The target is Secreted in xylem 5, from Hypocreomycetidae.

Target sequence: MRFQIAVAAVALISGAVADSHDYCACQQWSNGPVDHAATAKVAAKPCYGYVWGPSEHLASSKTDWFAHSPGPRKDGQYLQNMIKKWKIDGNDFNRRCRDAGAKDSTCFSCSNLQVNGDGKVQCNRG

Starting nanobody binder, numbered sequentially along the chain: EVQLVESGGGVVQPGGSLRLSCAASGSISNIQTMAWYRQAPGKQRELVALINSFGITDSADSVKGRFTISRVNAKDTVYLQMNSLRPEDTALYYCYMSKPIPGGAKFYWGQGTLVTVSS

Modelled complex:
């Protein structure tokens, strides 16, 4: 007589890819503006491994939200991770933003950055 | 006011090499990120490669294995070694530097140096 041996559930990293982002910034409130002061406090912690990304990022058009518009939802200066394949864990970043005094965080991924004539950047492909 | 000055652009045949240089016109101090961008005719400016203050680098997929970015912190200088050049690498190449400041970062751009790869 054999009982069913529970196979150890392989923890699916269900949120790892969804929580892994190219760029992140702190927010003043949920769905609110980038909190540059809190973002700078997070950036100043050398053990986190973040650096400032290129230039100020312009938000994607809000009219394209349902079409999966590439790029950030808010204008601002974003951080990137120079460690772990240049990816940021969204949950860690949010906690670090709250520790720095922000209320929330926002992240996006971008494989094609466009620099405009004024030196600000846009994302053409997520 | 500090400006970035690129040099080393020119005309080269496919498969050739060039080394771009960029230096600040004065001392910026505490530069965190240095990078090269490029803008081909009729296209928008795009990131080519970047390097942080610790020497960690990243580059666009289209240039990986062919282009190498490097920096000399004491001279506020960044280089781009371009090997195995292709006609699609033809562009105006811009130097970029950023430094942290209270509440964000400050950004510096060069005027660009032209690279032409003609078949």
């Amino acid at each position: 007589m054999r009982f069913q041996i529970a196979v150890a559930a392989v923890a699916l990293i269900s949120g790892a890819v969804a929580d892994s982002h190219d760029y992140c910034a702190c927010q003043q409130w949920s769905n609110g503006p980038v909190d540059h002061a809190a973002t700078a406090k997070v950036a100043a912690k050398p053990c986190y491994g973040y650096v400032w990304g290129p230039s100020e990022h312009l938000a994607s058009s809000k009219t394209d939200w349902f079409a999966h518009s590439p790029g950030p939802r808010k204008d601002g200066q974003y951080l990137q991770n120079m460690i772990k394949k240049w990816k940021i864990d969204g949950n860690d970043f949010n906690r670090r933003c709250r520790d720095a005094g922000a209320k929330d965080s926002t992240c996006f991924s971008c494989s094609n950055l466009q620099v405009n004539g004024d030196g600000k950047v846009q994302c053409n492909r997520g | 006011e500090v400006q970035l000055v690129e040099s080393g652009g020119g005309v080269v045949q496919p498969g050739g090499s060039l080394r771009l240089s960029c230096a600040a016109s004065g001392s910026i101090s505490n530069i965190q990120t240095m990078a090269w961008y490029r803008q081909a005719p009729g296209k928008q400016r795009e990131l080519v490669a970047l390097i942080n203050s610790f020497g960690i680098t990243d580059s666009a997929d289209s240039v990986k294995g062919r282009f190498t970015i490097s920096r000399v912190n004491a001279k506020d200088t960044v280089y781009l070694q371009m090997n195995s050049l292709r006609p699609e690498d033809t562009a105006l190449y811009y130097c970029y530097m950023s430094k942290p400041i209270p509440g964000g970062a400050k950004f510096y751009w060069g005027q660009g140096t032209l690279v032409t790869v003609s078949s």

All structures here are computed, and every effect on binding is inferred from those models rather than measured.

What happens with L50Y, in the binder's CDR2, where the leucine rests against the target's M82?

Prediction: The edit impairs binding, and the parent sequence stays. The model cannot place the variant reliably, perhaps because a bulky, polar-tipped ring fits beside the methionine less well than leucine does.

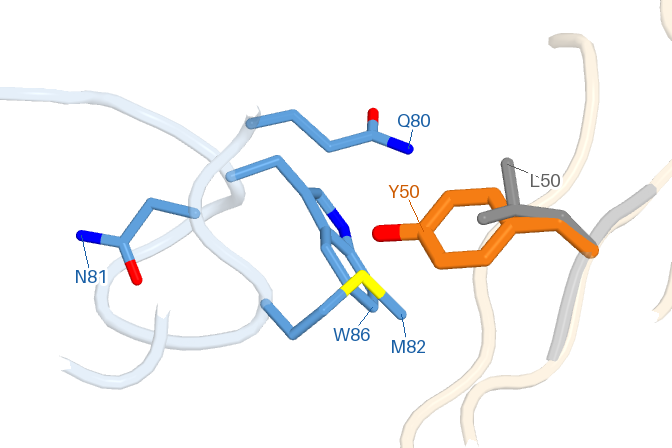
L50Y laid onto the earlier pose near target Q80, N81, M82 and W86, with the old side chain gray, the new one orange and target residues blue. These views use one predicted model apiece and draw its polar contacts as dashes; the text follows the consensus of the predictions, so the two can differ.

Binder Q32, in CDR1, touches target V51 and hydrogen-bonds to the backbone of target W52. What does Q32N do?

Prediction: The modelled interaction gets weaker, so Q32 remains. No dependable pose emerges. Asparagine keeps the amide but is one carbon shorter, and may not reach the target's strand.

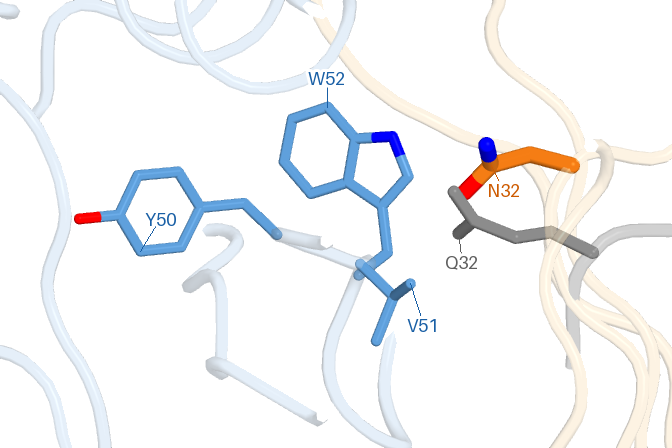
Q32N beside target Y50, V51 and W52.

Binder D58, in CDR2, lies against target W86 and hydrogen-bonds to it. How does D58N fare?

Prediction: Affinity increases greatly, and this variant becomes the parent sequence. N58 touches both M82 and W86 and hydrogen-bonds to the M82 backbone. In the binder's framework, Y37 gains contact with target P54, and W109 bonds to target S55. A neutral amide probably suits this hydrophobic patch better than a charge, and unlike aspartate it can donate a hydrogen bond.

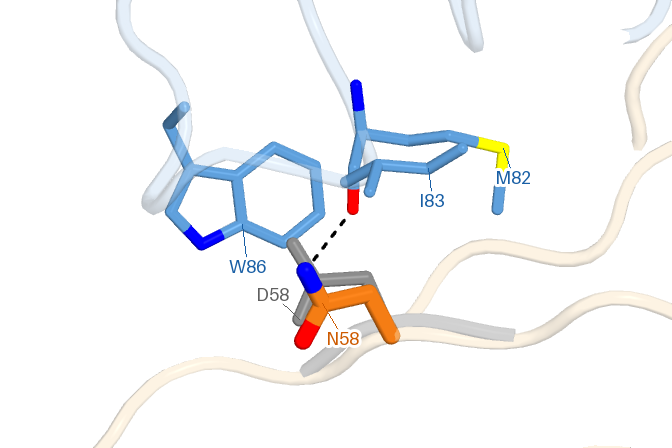
D58N near target M82, I83 and W86, with the old binder laid onto the new pose.

In CDR3, binder A105 touches target W52 while its backbone bonds to target Q77. What follows from A105G?

Prediction: The edit is very damaging and is dropped. Glycine keeps the Q77 bond but loses the W52 contact, and binder W109 loses its bond to S55. Alanine's methyl group likely both meets the tryptophan and steadies the loop.

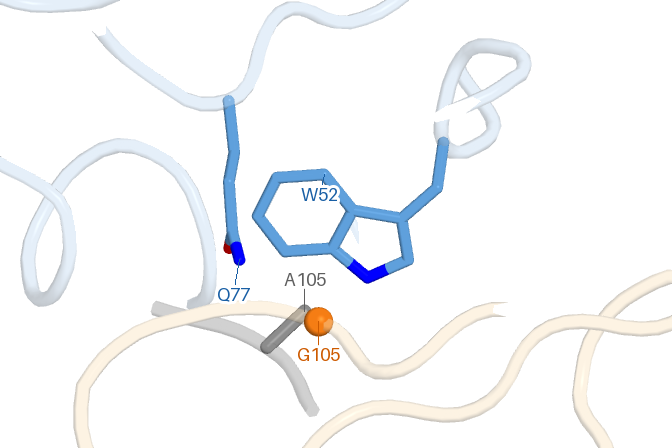
A105G with target W52 and Q77.

Binder Y96, at the base of CDR3, contacts target P54 and bonds to the backbone of G53. What about Y96T?

Prediction: Binding is severely impaired, and the tyrosine stays. The complex has no trustworthy pose. Threonine also carries a hydroxyl, but is probably too short to deliver it to the target.

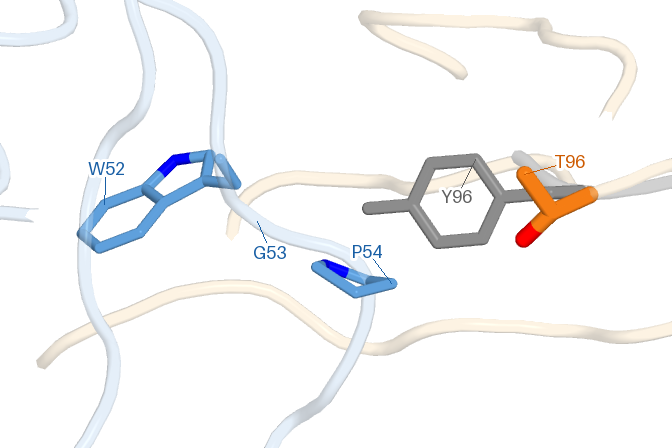
Y96T near target W52, G53 and P54.

This round pairs K99L with G103D in CDR3. Binder K99 has no lasting contact, and G103 only grazes target H36, A37 and Q77. What is their joint effect?

Prediction: The pair is advantageous, and both edits enter the parent sequence. D103 bonds to the backbone of A37, while L99 still lacks a consistent partner. Binder S98 gains contact with target W52, and binder F107 loses contact with P54. Aspartate may be accepting a bond from an exposed amide at the start of the target's helix, but neither edit can be credited alone.

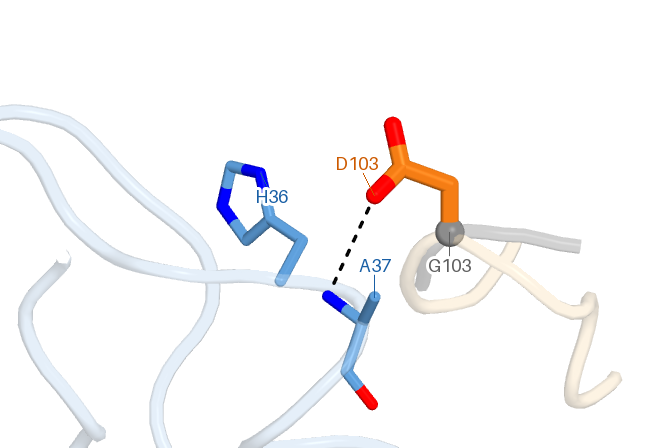
G103D beside target H36 and A37.

Binder N52 touches target M82, and N58 bonds to that residue's backbone while contacting M82 and W86. Where do N52F and N58I together lead?

Prediction: Affinity decreases sharply, so both asparagines remain. The model finds no convincing arrangement. Isoleucine cannot make the side-chain hydrogen bond, and phenylalanine may crowd M82, though their effects cannot be separated.

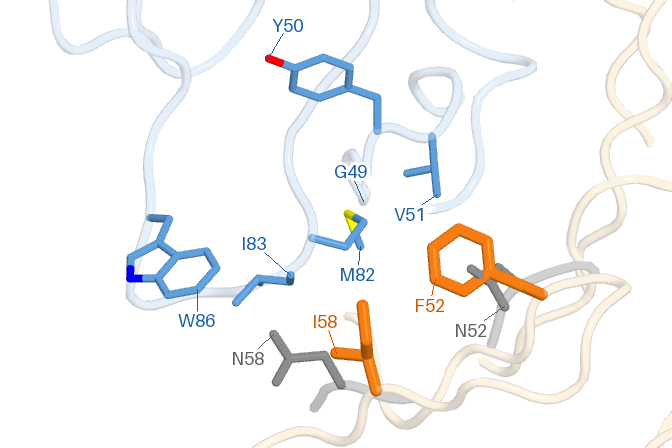
N52F and N58I near target V51, M82, I83 and W86.

Binder G104, in CDR3, brushes target H36, A40, W52 and Q77. What comes of G104D?

Prediction: The modelled interaction gets much weaker, and the parent sequence is unchanged. The variant's placement is uncertain. There may be no room for a charged side chain here, or the loop may need glycine's backbone freedom.

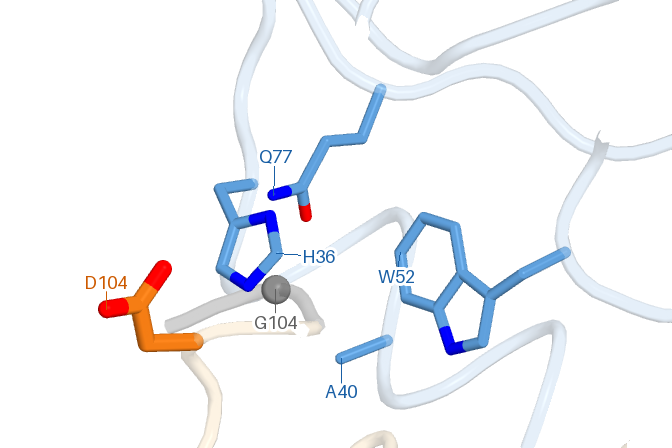
G104D among target H36, A40, W52 and Q77.

Binder F107, in CDR3, sits against target W52, S55 and Q77. How does F107I change things?

Prediction: Binding improves, and the edit is carried forward. I107 contacts target E56 and bonds to it through its own backbone, while binder K106 forms a salt bridge with E56. Binder N52 and Y96 gain bonds to the backbones of target P46 and W52, respectively. In exchange, binder Q32, R45 and Y96 lose contacts with target A43, V115 and P54, in that order. The smaller, branched side chain may let CDR3 settle beside E56.

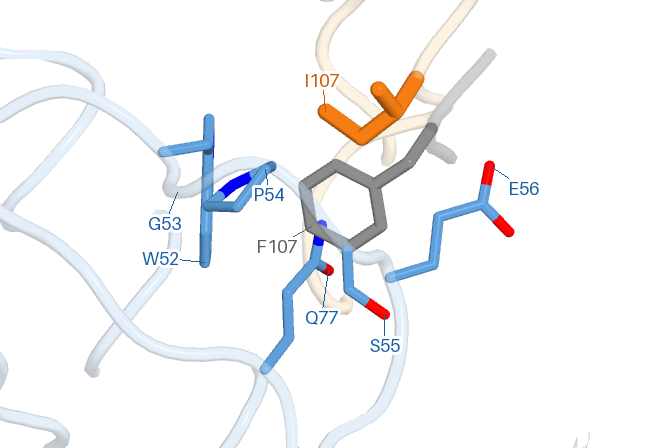
F107I with target W52, S55, E56 and Q77.

Binder L50 now touches target M82 and W86, and I107 engages target E56. What if L50N and I107E are combined?

Prediction: The combination is highly damaging and is set aside. No reliable pose is found. Asparagine puts a polar group on a hydrophobic patch, and glutamate would bring a like charge next to E56. Either could be responsible.

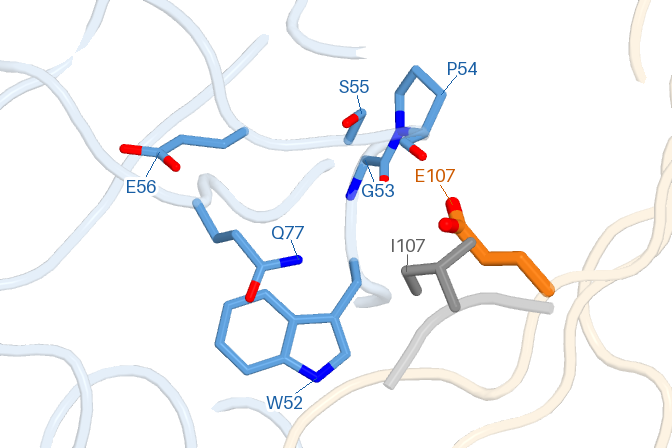
I107E near target W52, S55, E56 and Q77.

Binder I101, in CDR3, skims target A40, while A105 contacts target W52 and bonds to Q77. What do I101L and A105Y do together?

Prediction: Affinity drops steeply, and neither edit is kept. The model cannot settle on a pose. Tyrosine may overfill the space beside W52, although the leucine could contribute too.

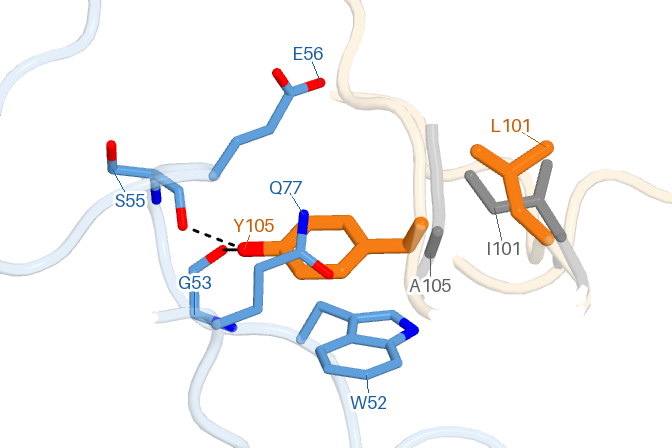
A105Y and I101L, with target W52, S55, E56 and Q77.

Binder N52 bonds to the backbone of target P46 and touches M82, and K106 pairs with target E56. What is the effect of N52S with K106N?

Prediction: The pair impairs binding, so the parent sequence stands. S52 still touches M82 but loses the P46 bond, and N106 hardly meets E56. Binder Q32 trades its bond to target W52 for one to A43. Serine's shorter reach and the missing salt bridge are both plausible causes.

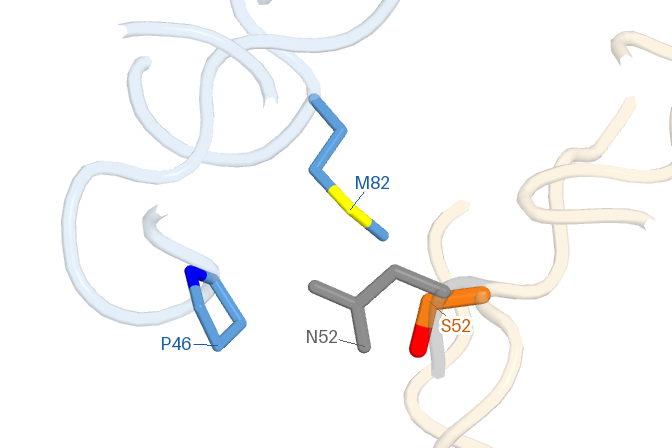
N52S beside target P46 and M82.

In the current parent sequence, D103 only lightly contacts target H36, A37, A40 and Q77, and I107 rests against and bonds to E56. How do D103V and I107M fare?

Prediction: The modelled interaction weakens greatly, and both edits are discarded. V103 contacts A37, and M107 spreads across target W52, S55 and E56 while keeping the backbone bond. However, the K106 salt bridge disappears, as does binder Y96's bond to target W52. Those polar links may matter more than the added packing, but which edit disrupts them is unclear.

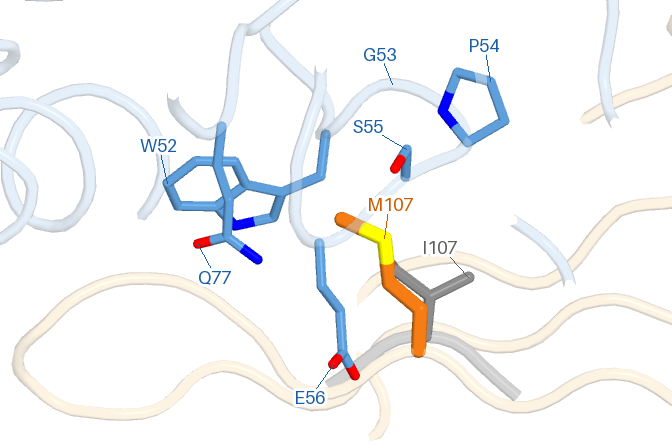
I107M with target W52, S55, E56 and Q77.

Binder Y96 now bonds to the backbone of target W52 and G53, and P102, in CDR3, grazes target H36, A37 and A40. What results from Y96V with P102Q?

Prediction: Affinity decreases, and the parent sequence is retained. Neither new residue holds a stable contact. Binder Q32 and N52 lose their bonds to target W52 and P46, although new bonds form elsewhere. As with threonine, a short side chain at 96 probably cannot replace tyrosine, but the proline edit may also matter.

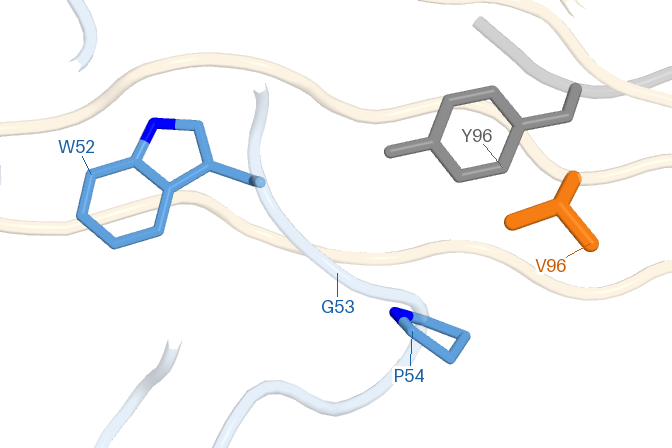
Y96V near target W52, G53 and P54.

Binder N58 touches target M82 and W86 and bonds to the M82 backbone, while K106 is bridged to target E56. What happens with N58W plus K106N?

Prediction: Binding is heavily impaired, and the variant is not adopted. W58 lies against target M82, I83 and K84 without the hydrogen bond, and binder L47 and L50 lose contact with W86. N106 again forfeits the salt bridge. The large ring may push the binder away from W86, though this round does not isolate its effect.

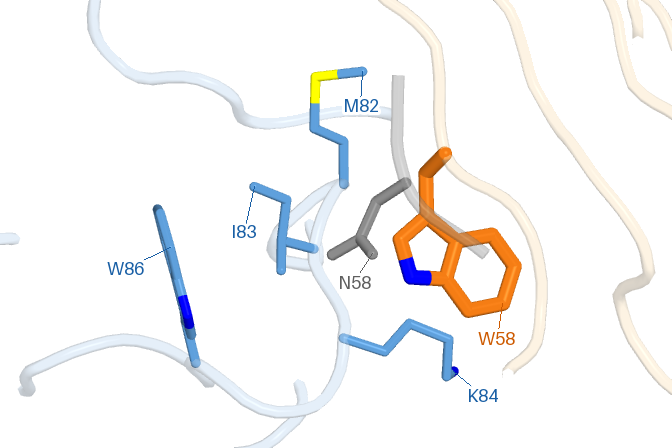
N58W among target M82, I83, K84 and W86.

The best design carries D58N, K99L, G103D and F107I. It has a confidently modelled interface and is predicted to bind far better than the starting nanobody.

Final sequence: EVQLVESGGGVVQPGGSLRLSCAASGSISNIQTMAWYRQAPGKQRELVALINSFGITNSADSVKGRFTISRVNAKDTVYLQMNSLRPEDTALYYCYMSLPIPDGAKIYWGQGTLVTVSS

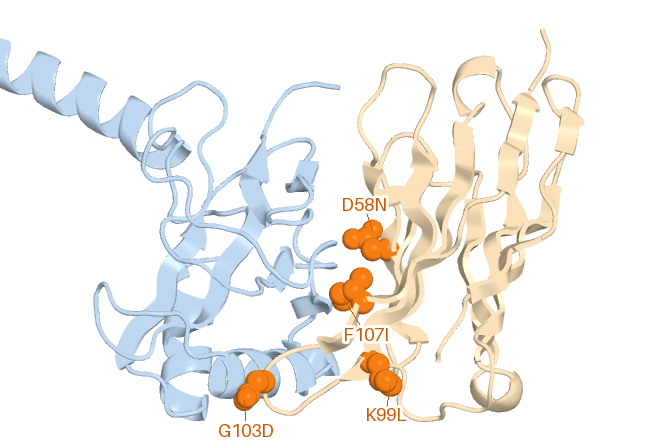
The whole final complex, with the target pale blue, the binder pale orange and side chains that differ from the start as orange spheres.

So what does this target want from a binder? Around target M82 and W86, the predictions favor moderately sized hydrophobic side chains, such as binder L47, L50 and I56, alongside a neutral amide at 58. Binder N52 adds a bond to the P46 backbone. Along target W52 to P54, they favor polar groups with enough reach, namely binder Q32 and Y96, with framework Y37 and W109 against the proline.

In CDR3, the models prefer glycine at 104 and alanine at 105 beside target W52 and Q77, and a positive charge at 106 with a compact hydrophobic residue at 107 beside target E56. L99 and D103 are supported only as a pair.

The predictions argue against shortening binder 32 or 96, against tyrosine at 50, aspartate at 58 or 104, and glycine at 105. Less certainly, since those edits came in pairs, they also disfavor large rings at 52, 58 or 105, and losing the positive charge or adding a negative one near target E56.